Side-chain changes in a minibinder against a DUF2147 protein

Target, a DUF2147 domain-containing protein from Betaproteobacteria: MTLLSLHHRSGRAFAAVLLFATAFTAQAQPSSAAADPRGRWITANGNLEVEVAPCGAALCGTVTKVLGNRSMAPGGGDMQAADKRPALGMTLLKDFAPVDATADPARPPTEWAGEIYNRENGKTYRCNMSVSTAGNAAGELLLHAYVGLPLFGKTQRWVRVASND

Starting binder, a 90-residue helical minibinder: QSAEELERERQELLKLLRRELKEAPKQGFSPEFIRKAAKILDMAEKGADVADLIEELDELFDLAESPLEEAMAYGIMQLVRVAAQLEIMQ

Predicted starting complex, target first:
């Protein structure tokens, strides 16, 4: 009459194993949160903080803080921007739509295409955007801007704003 | 790569390509290819918009018929790549 009690103990042990499996598999991908292009970023030259957020079905980037006005030219000094408007509130990243979207919600987009505005020369470029965690666990925003074909371009790296900054 | 390093690379490419272009008639390059290549070098030296350089470069590749003409067109493409990086960086 003890075989039924052994089956109940096995059932309880099996139920405990199921609880660990769900927690383990659901939380194994911290890099997907770090790979999200949304959030606040410091531009490659260090001058601006930009917030990337939804704009309709796309992503846009808007200047939320001005940190400096340094020129990247040899010798440094102040930037002589062609666009004299205040940088605060400018849209620098416009209409970045996913290029690899699928119907599968388990496969979020990893690359976006849109436009980047350069306030120094007043020009707008086609641009591909992605996030890399290879050199920084918090993520770097990769922006490859180009003229015509991507071969005629340059990649900028923007650094994610730390939460306690 | 700094803007100063890119500008130095641009100047070195211009110097090299102009030297090679001087020898191009002896190497059997077509006169039409030579004229287009010279135009692109002049435009790049004068700081023409990269979109205009790319348009002329596309036409240069259409004119290239020999392996040597293709090699020079590839060299001019590297000049346009450097020009694009300088334009975008600023």
């Amino acid at each position: 009459m003890t075989l039924l009690s052994l089956h109940h103990r096995s059932g309880r042990a099996f139920a405990a194993v199921l609880l660990f499996a769900t927690a383990f598999t659901a939380q194994a991908q911290p890099s997907s949160a770090a790979a999200d292009p949304r959030g606040r970023w410091i531009t490659a030259n260090g001058n601006l903080e930009v917030e990337v957020a939804p704009c309709g079905a796309a992503l846009c980037g808007t200047v939320t803080k001005v940190l400096g006005n340094r020129s990247m030219a040899p010798g440094g000094g102040d930037m002589q921007a062609a666009d004299k408007r205040p940088a605060l509130g400018m849209t620098l990243l416009k209409d970045f739509a996913p290029v690899d979207a699928t119907a599968d919600p388990a496969r979020p987009p990893t690359e976006w295409a849109g436009e980047i505005y350069n306030r120094e020369n007043g020009k707008t470029y086609r641009c591909n955007m992605s996030v890399s965690t290879a050199g920084n666990a918090a993520g770097e925003l990769l922006l490859h801007a180009y003229v015509g074909l991507p071969l005629f371009g340059k990649t900028q790296r923007w650094v994610r704003v730390a939460s306690n900054d | 790569q700094s803007a100063e390093e890119l500008e130095r690379e641009r100047q070195e490419l211009l110097k090299l390509l102009r030297r090679e272009l001087k020898e191009a008639p002896k190497q059997g390059f077509s006169p039409e290819f030579i004229r287009k290549a010279a135009k692109i070098l002049d435009m790049a030296e004068k700081g023409a918009d990269v979109a205009d350089l790319i348009e002329e470069l596309d036409e240069l590749f259409d004119l290239a018929e020999s392996p040597l003409e293709e090699a020079m067109a590839y060299g001019i493409m590297q000049l346009v790549r450097v020009a694009a990086q300088l334009e975008i960086m600023q």

The site combines a hydrophobic loop (target Val147, Leu151 and Phe152) with strands bearing target Asn118, Lys123, Tyr125 and Ala145. Binder helices 3 and 4 meet the loop, the binder's C-terminal end lies against the strands, and helix 1 reaches target Pro74. All structures and binding effects here are computed estimates that only experiments could confirm.

1. Val50Arg replaces a helix 3 valine that rests against target Val147. The change is predicted to be very damaging and is dropped. No reliable bound arrangement emerges, plausibly because a long, charged side chain suits this hydrophobic contact poorly.

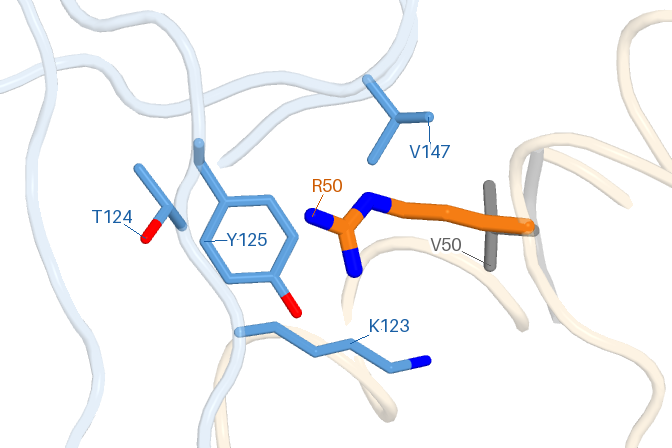
Val50Arg overlaid on the earlier pose, with the old side chain gray, the new one orange and target residues, including Tyr125 and Val147, blue. Each close-up shows one of several predicted models, with close polar atoms joined by dashes; the description keeps to bonds found in a majority of the models.

2. Leu57Phe enlarges a helix 3 residue that touches target Phe152. The variant ranks about level with the starting design, which stays. Phe57 has no steady target contact and binder Arg81 loses target Phe152, but binder Gln85 gains a hydrogen bond to the target Gly153 backbone and binder Glu87 settles against target Lys123. These shifts may cancel out.

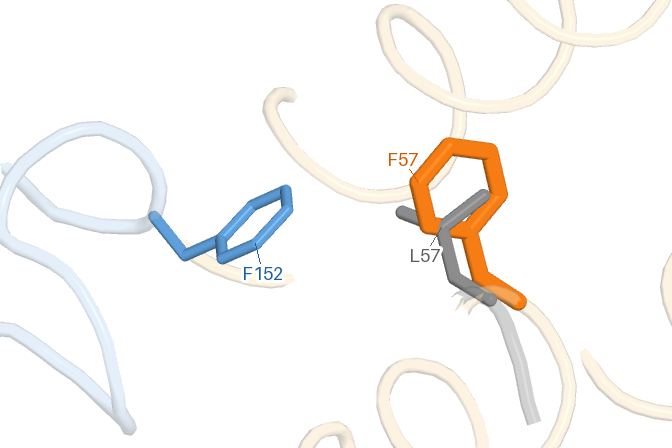
Leu57Phe with target Phe152.

3. Arg81Trp and Ile88Tyr alter helix 4, where Arg81 lies against target Leu151 and Phe152. Ile88 sits among target Tyr125, Ala145, Tyr146 and Gly153 and makes a backbone hydrogen bond to target Asn118. The result is a large predicted loss, and neither change is kept. The binder cannot be placed with confidence; crowding by either ring is a possible cause.

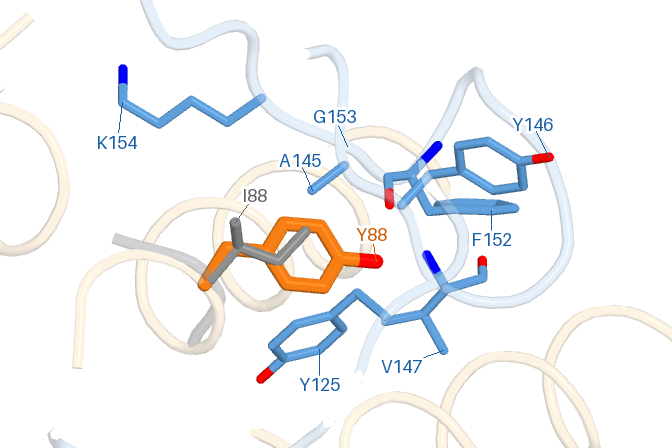
Ile88Tyr overlaid on the earlier pose, with target Tyr125, Ala145, Tyr146 and Gly153.

4. Asp49Glu lengthens a loop residue salt-bridged to target Lys123, while Gln90Arg replaces the last residue, which has a backbone hydrogen bond to target Asn118. This variant ranks lower and is set aside. Both interactions persist and Arg90 adds contact with target Ala73, so the contacts do not explain the loss.

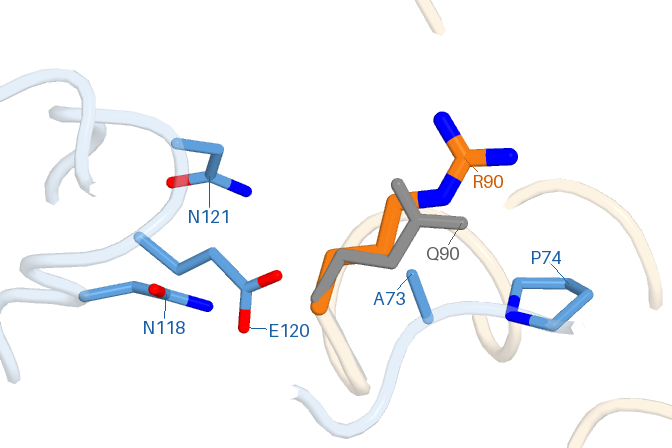
Gln90Arg with target Ala73, Asn118 and Glu120.

5. Gln1Leu changes the binder's first residue, which only grazes target Lys154. It is predicted to be tolerated, without a gain, and is not adopted. Leu1 is just as peripheral, which probably explains the indifference.

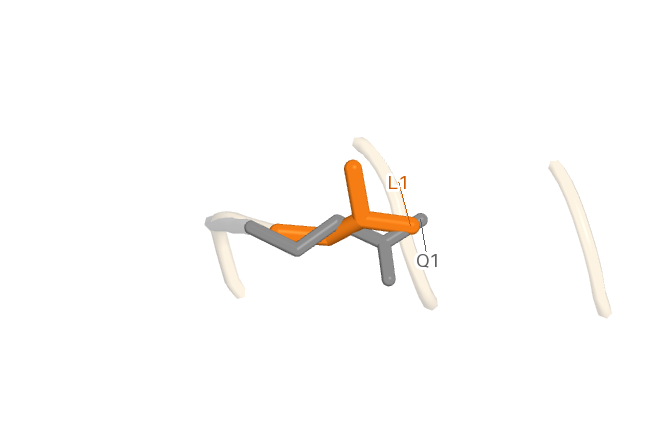
Gln1Leu, with no target residue near enough to draw.

6. Glu4Tyr and Glu87Tyr exchange two acids for aromatics. Glu4 only brushes target Pro74, whereas Glu87 forms a salt bridge with target Lys123, a hydrogen bond to target Tyr125 and a backbone hydrogen bond to target Asn121. The variant is expected to be a much weaker binder and is discarded. Its placement is uncertain. Loss of the Glu87 carboxylate seems the likelier cause, although neither change is tested alone.

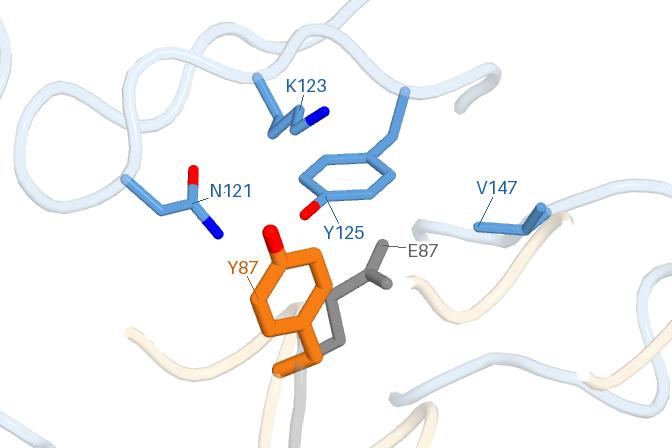
Glu87Tyr with target Asn121, Lys123 and Tyr125.

7. Ala3Gly removes a methyl group beside target Pro74, and Arg81Met replaces the arginine lying along target Leu151 and Phe152. The ranking hardly moves, so the starting design stays. Gly3 only skims target Met72 and Pro74, while Met81 keeps both hydrophobic partners. This suggests that a flexible nonpolar chain can do arginine's job at position 81.

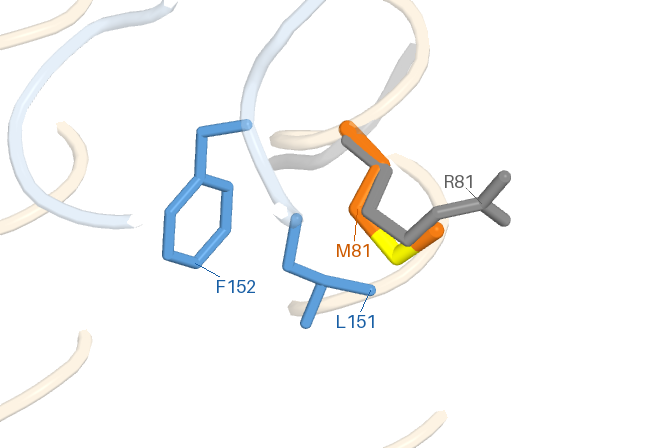
Arg81Met with target Leu151 and Phe152.

8. Ala3Val enlarges the residue against target Pro74, and Ile54Thr alters a helix 3 contact with target Val147 and Phe152. The pair ranks far lower and is dropped. Val3 adds target Met72, but Thr54 loses target Val147, and binder Arg81 loses target Phe152. A smaller, polar residue in the hydrophobic cluster is the likely problem, though Val3 may contribute.

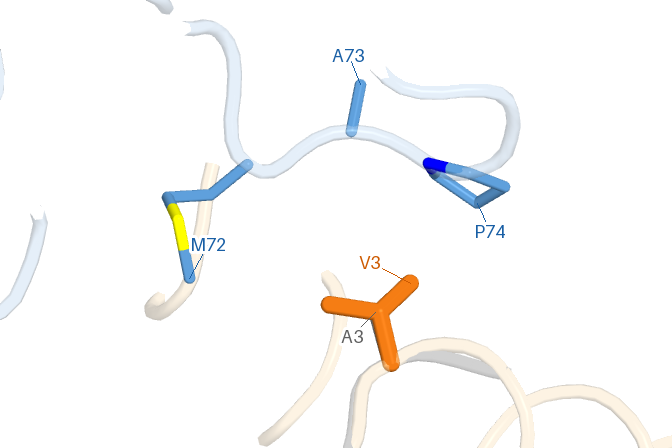
Ala3Val with target Met72, Ala73 and Pro74.

9. Ala71Glu changes a helix 4 position with no consistent target contact, and Gln90Leu changes the terminal residue hydrogen-bonded to target Asn118. Together they are predicted to be advantageous, and both enter the best design so far. Leu90 keeps the backbone bond and touches target Ala73 and Glu120, while binder Glu87 now also leans on target Tyr125. Glu71 finds no steady partner. Either the added packing or the added negative charge could be responsible.

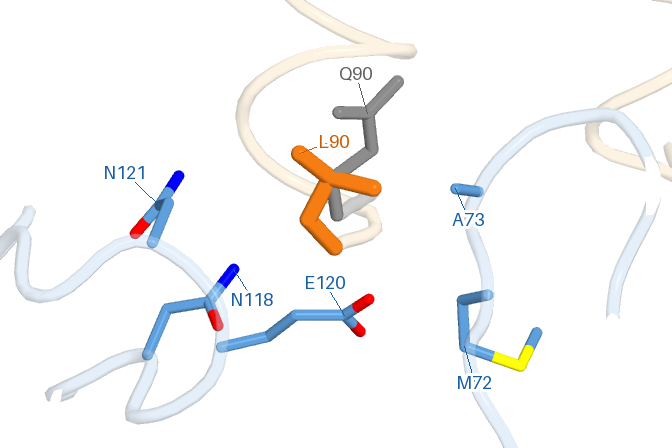
Gln90Leu with target Ala73, Asn118 and Glu120.

10. Glu7Phe replaces a helix 1 residue touching target Pro74, and Leu90Gln restores glutamine where leucine meets target Ala73, Asn118 and Glu120. The variant ranks about even with the best design so far and is not adopted. Phe7 still touches Pro74, and Gln90 loses only Ala73. Leucine may therefore be dispensable at position 90, unless Phe7 compensates for its removal.

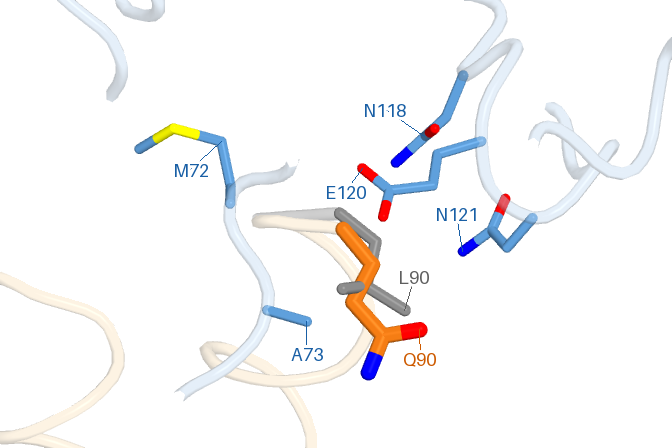
Leu90Gln with target Ala73, Asn118 and Glu120.

11. Ile88Trp puts the largest side chain where isoleucine nestles among target Tyr125, Ala145, Tyr146 and Gly153. The predicted loss is large, and isoleucine stays. Trp88 keeps Tyr125, Ala145 and the backbone bond to target Asn118, but trades Tyr146 and Gly153 for target Ile116, Lys154 and Gln156. Binder Glu4 also gains contact with target Pro74. The ring seems too bulky for the original niche, which would also fit the variant containing Ile88Tyr.

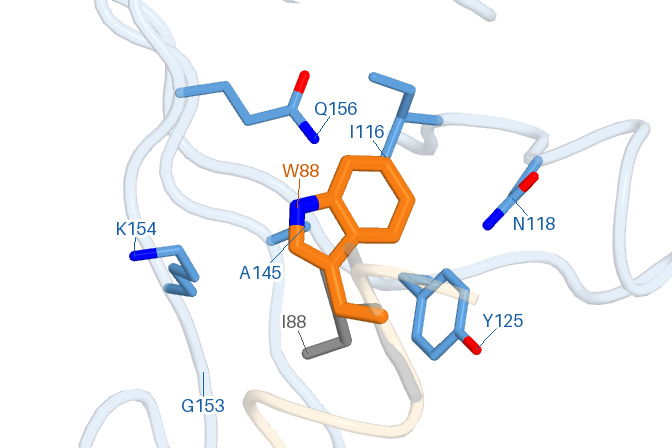
Ile88Trp with target Ile116, Tyr125, Ala145, Lys154 and Gln156.

12. Arg81Trp alters the contact with target Leu151 and Phe152, and Leu90Ile reshapes the residue beside target Ala73, Asn118 and Glu120. The combination is predicted to be damaging and is dropped. Trp81 touches Leu151 and hydrogen-bonds to its backbone but loses Phe152, while Ile90 lies against target Ile116, Asn118 and Gln156. New backbone-mediated hydrogen bonds link binder Gln85 to target Gly153 and binder Met89 to target Asn118. Losing Phe152 may outweigh these additions, but the two changes cannot be separated.

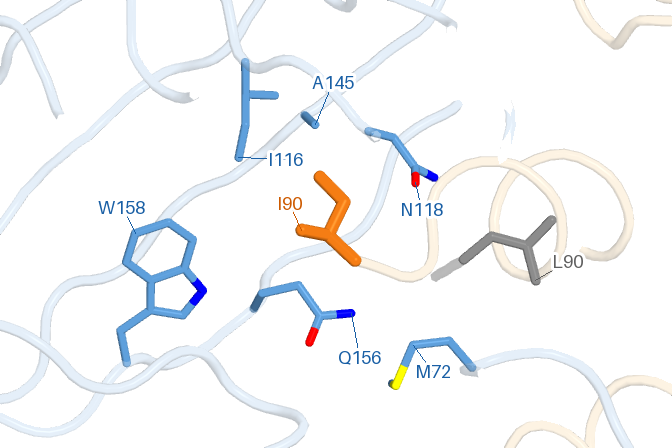
Leu90Ile with target Ile116, Asn118 and Gln156.

13. Met77Leu and Ala84Met change two helix 4 residues that touch target Phe152, with Met77 also reaching target Leu151. This variant ranks far lower and is not carried forward. Its modelled complex is too uncertain to read. Methionine may overfill the space that alanine occupies, or branched leucine may fit poorly at position 77.

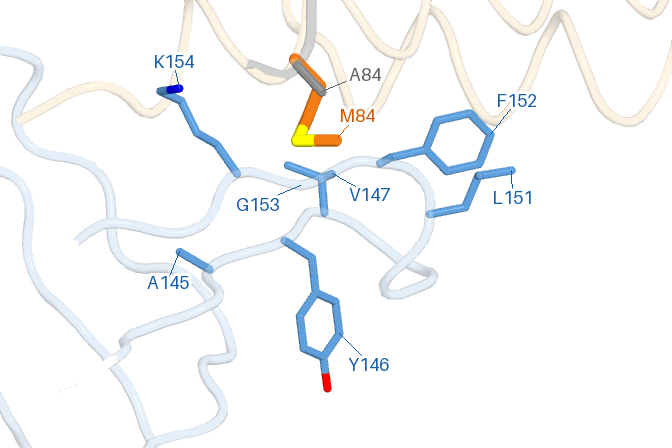
Ala84Met overlaid on the earlier pose, with target Val147, Leu151 and Phe152.

14. Arg19Glu reverses the charge of a helix 1 residue with no lasting target contact. The variant is expected to be a stronger binder and becomes the best design so far. Glu19 has no steady partner either, so contacts do not explain the gain. The target sequence has slightly more basic than acidic residues, making long-range attraction one possibility.

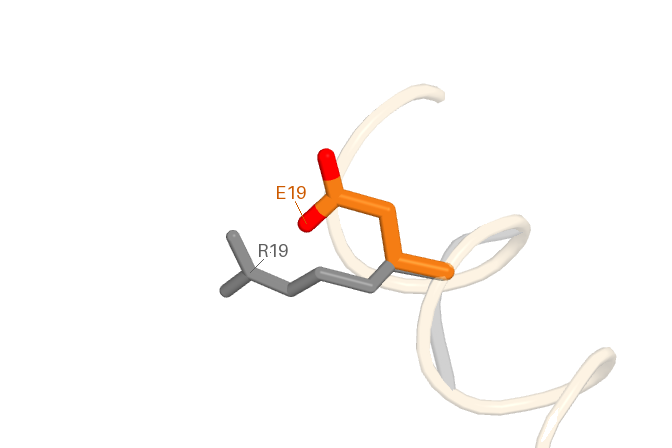
Arg19Glu, with no target residue within drawing range.

15. Glu4Asp shortens a residue that now hydrogen-bonds to the backbone of target Gly75. Gly75Asp changes the binder's own Gly75, in helix 4, which lacks a steady target contact. The pair brings a predicted gain, and both are kept. Asp4 retains its hydrogen bond, Asp75 finds no regular partner, and binder Glu87 gains a backbone hydrogen bond to target Asn118. That bond, the extra negative charge or a steadier helix without glycine could each contribute.

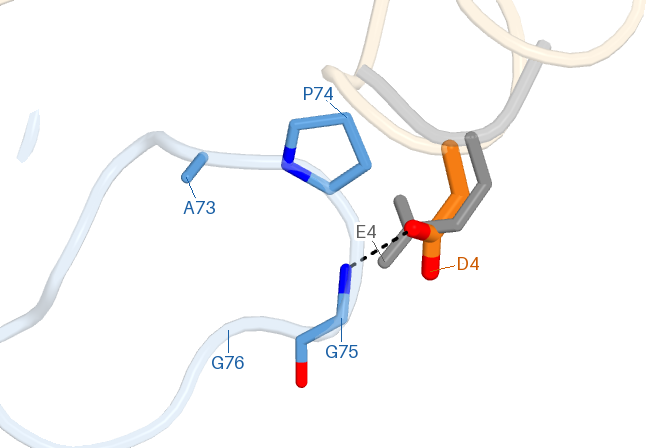
Glu4Asp with target Pro74, Gly75 and Gly76.

The best design overall is variant 15, which carries Glu4Asp, Arg19Glu, Ala71Glu, Gly75Asp and Gln90Leu. It ranks far higher than the start, and its interface is predicted with confidence.

Final binder: QSADELERERQELLKLLREELKEAPKQGFSPEFIRKAAKILDMAEKGADVADLIEELDELFDLAESPLEEEMAYDIMQLVRVAAQLEIML

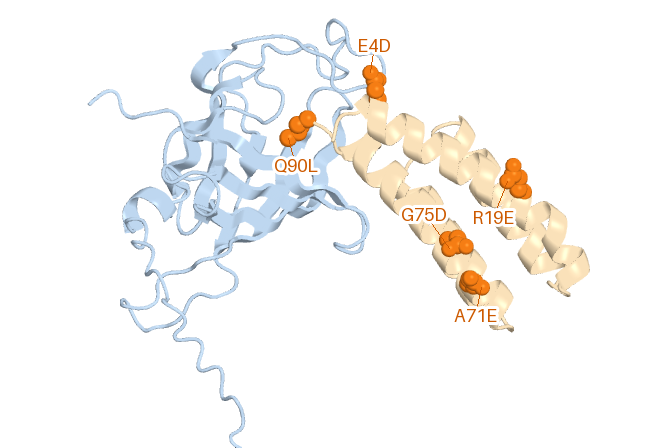
The final complex, with the target pale blue, the binder pale orange and side chains that differ from the start as orange spheres.

The predictions favor a closely fitted hydrophobic face around target Val147, Leu151 and Phe152. Binder Val50, Ile54, Leu57, Met77, Val80, Arg81 and the small Ala84 supply it. Position 57 tolerates phenylalanine, and position 81 appears to suit a long, flexible chain such as arginine or methionine. Against the strands, the favored design keeps a medium-sized aliphatic residue at binder position 88 and acids at 49 and 87 to pair with target Lys123, with Glu87 also hydrogen-bonding to target Tyr125.

The edges appear more permissive. Binder Ala3 and Glu7 touch target Pro74, and binder Asp4 hydrogen-bonds to the adjacent target backbone. Binder position 90 accepts leucine or glutamine, and in the final model Leu90 rests against target Ile116, Asn118 and Gln156. Every predicted gain includes a new acid outside the direct contacts, at binder position 19, 71 or 75, though only Arg19Glu is tested alone.

The predictions argue most directly against arginine at binder position 50 and tryptophan at 88. With less certainty, because the changes come in pairs, they also disfavor threonine at 54, tryptophan at 81, added bulk at 84 and tyrosine at 87 or 88.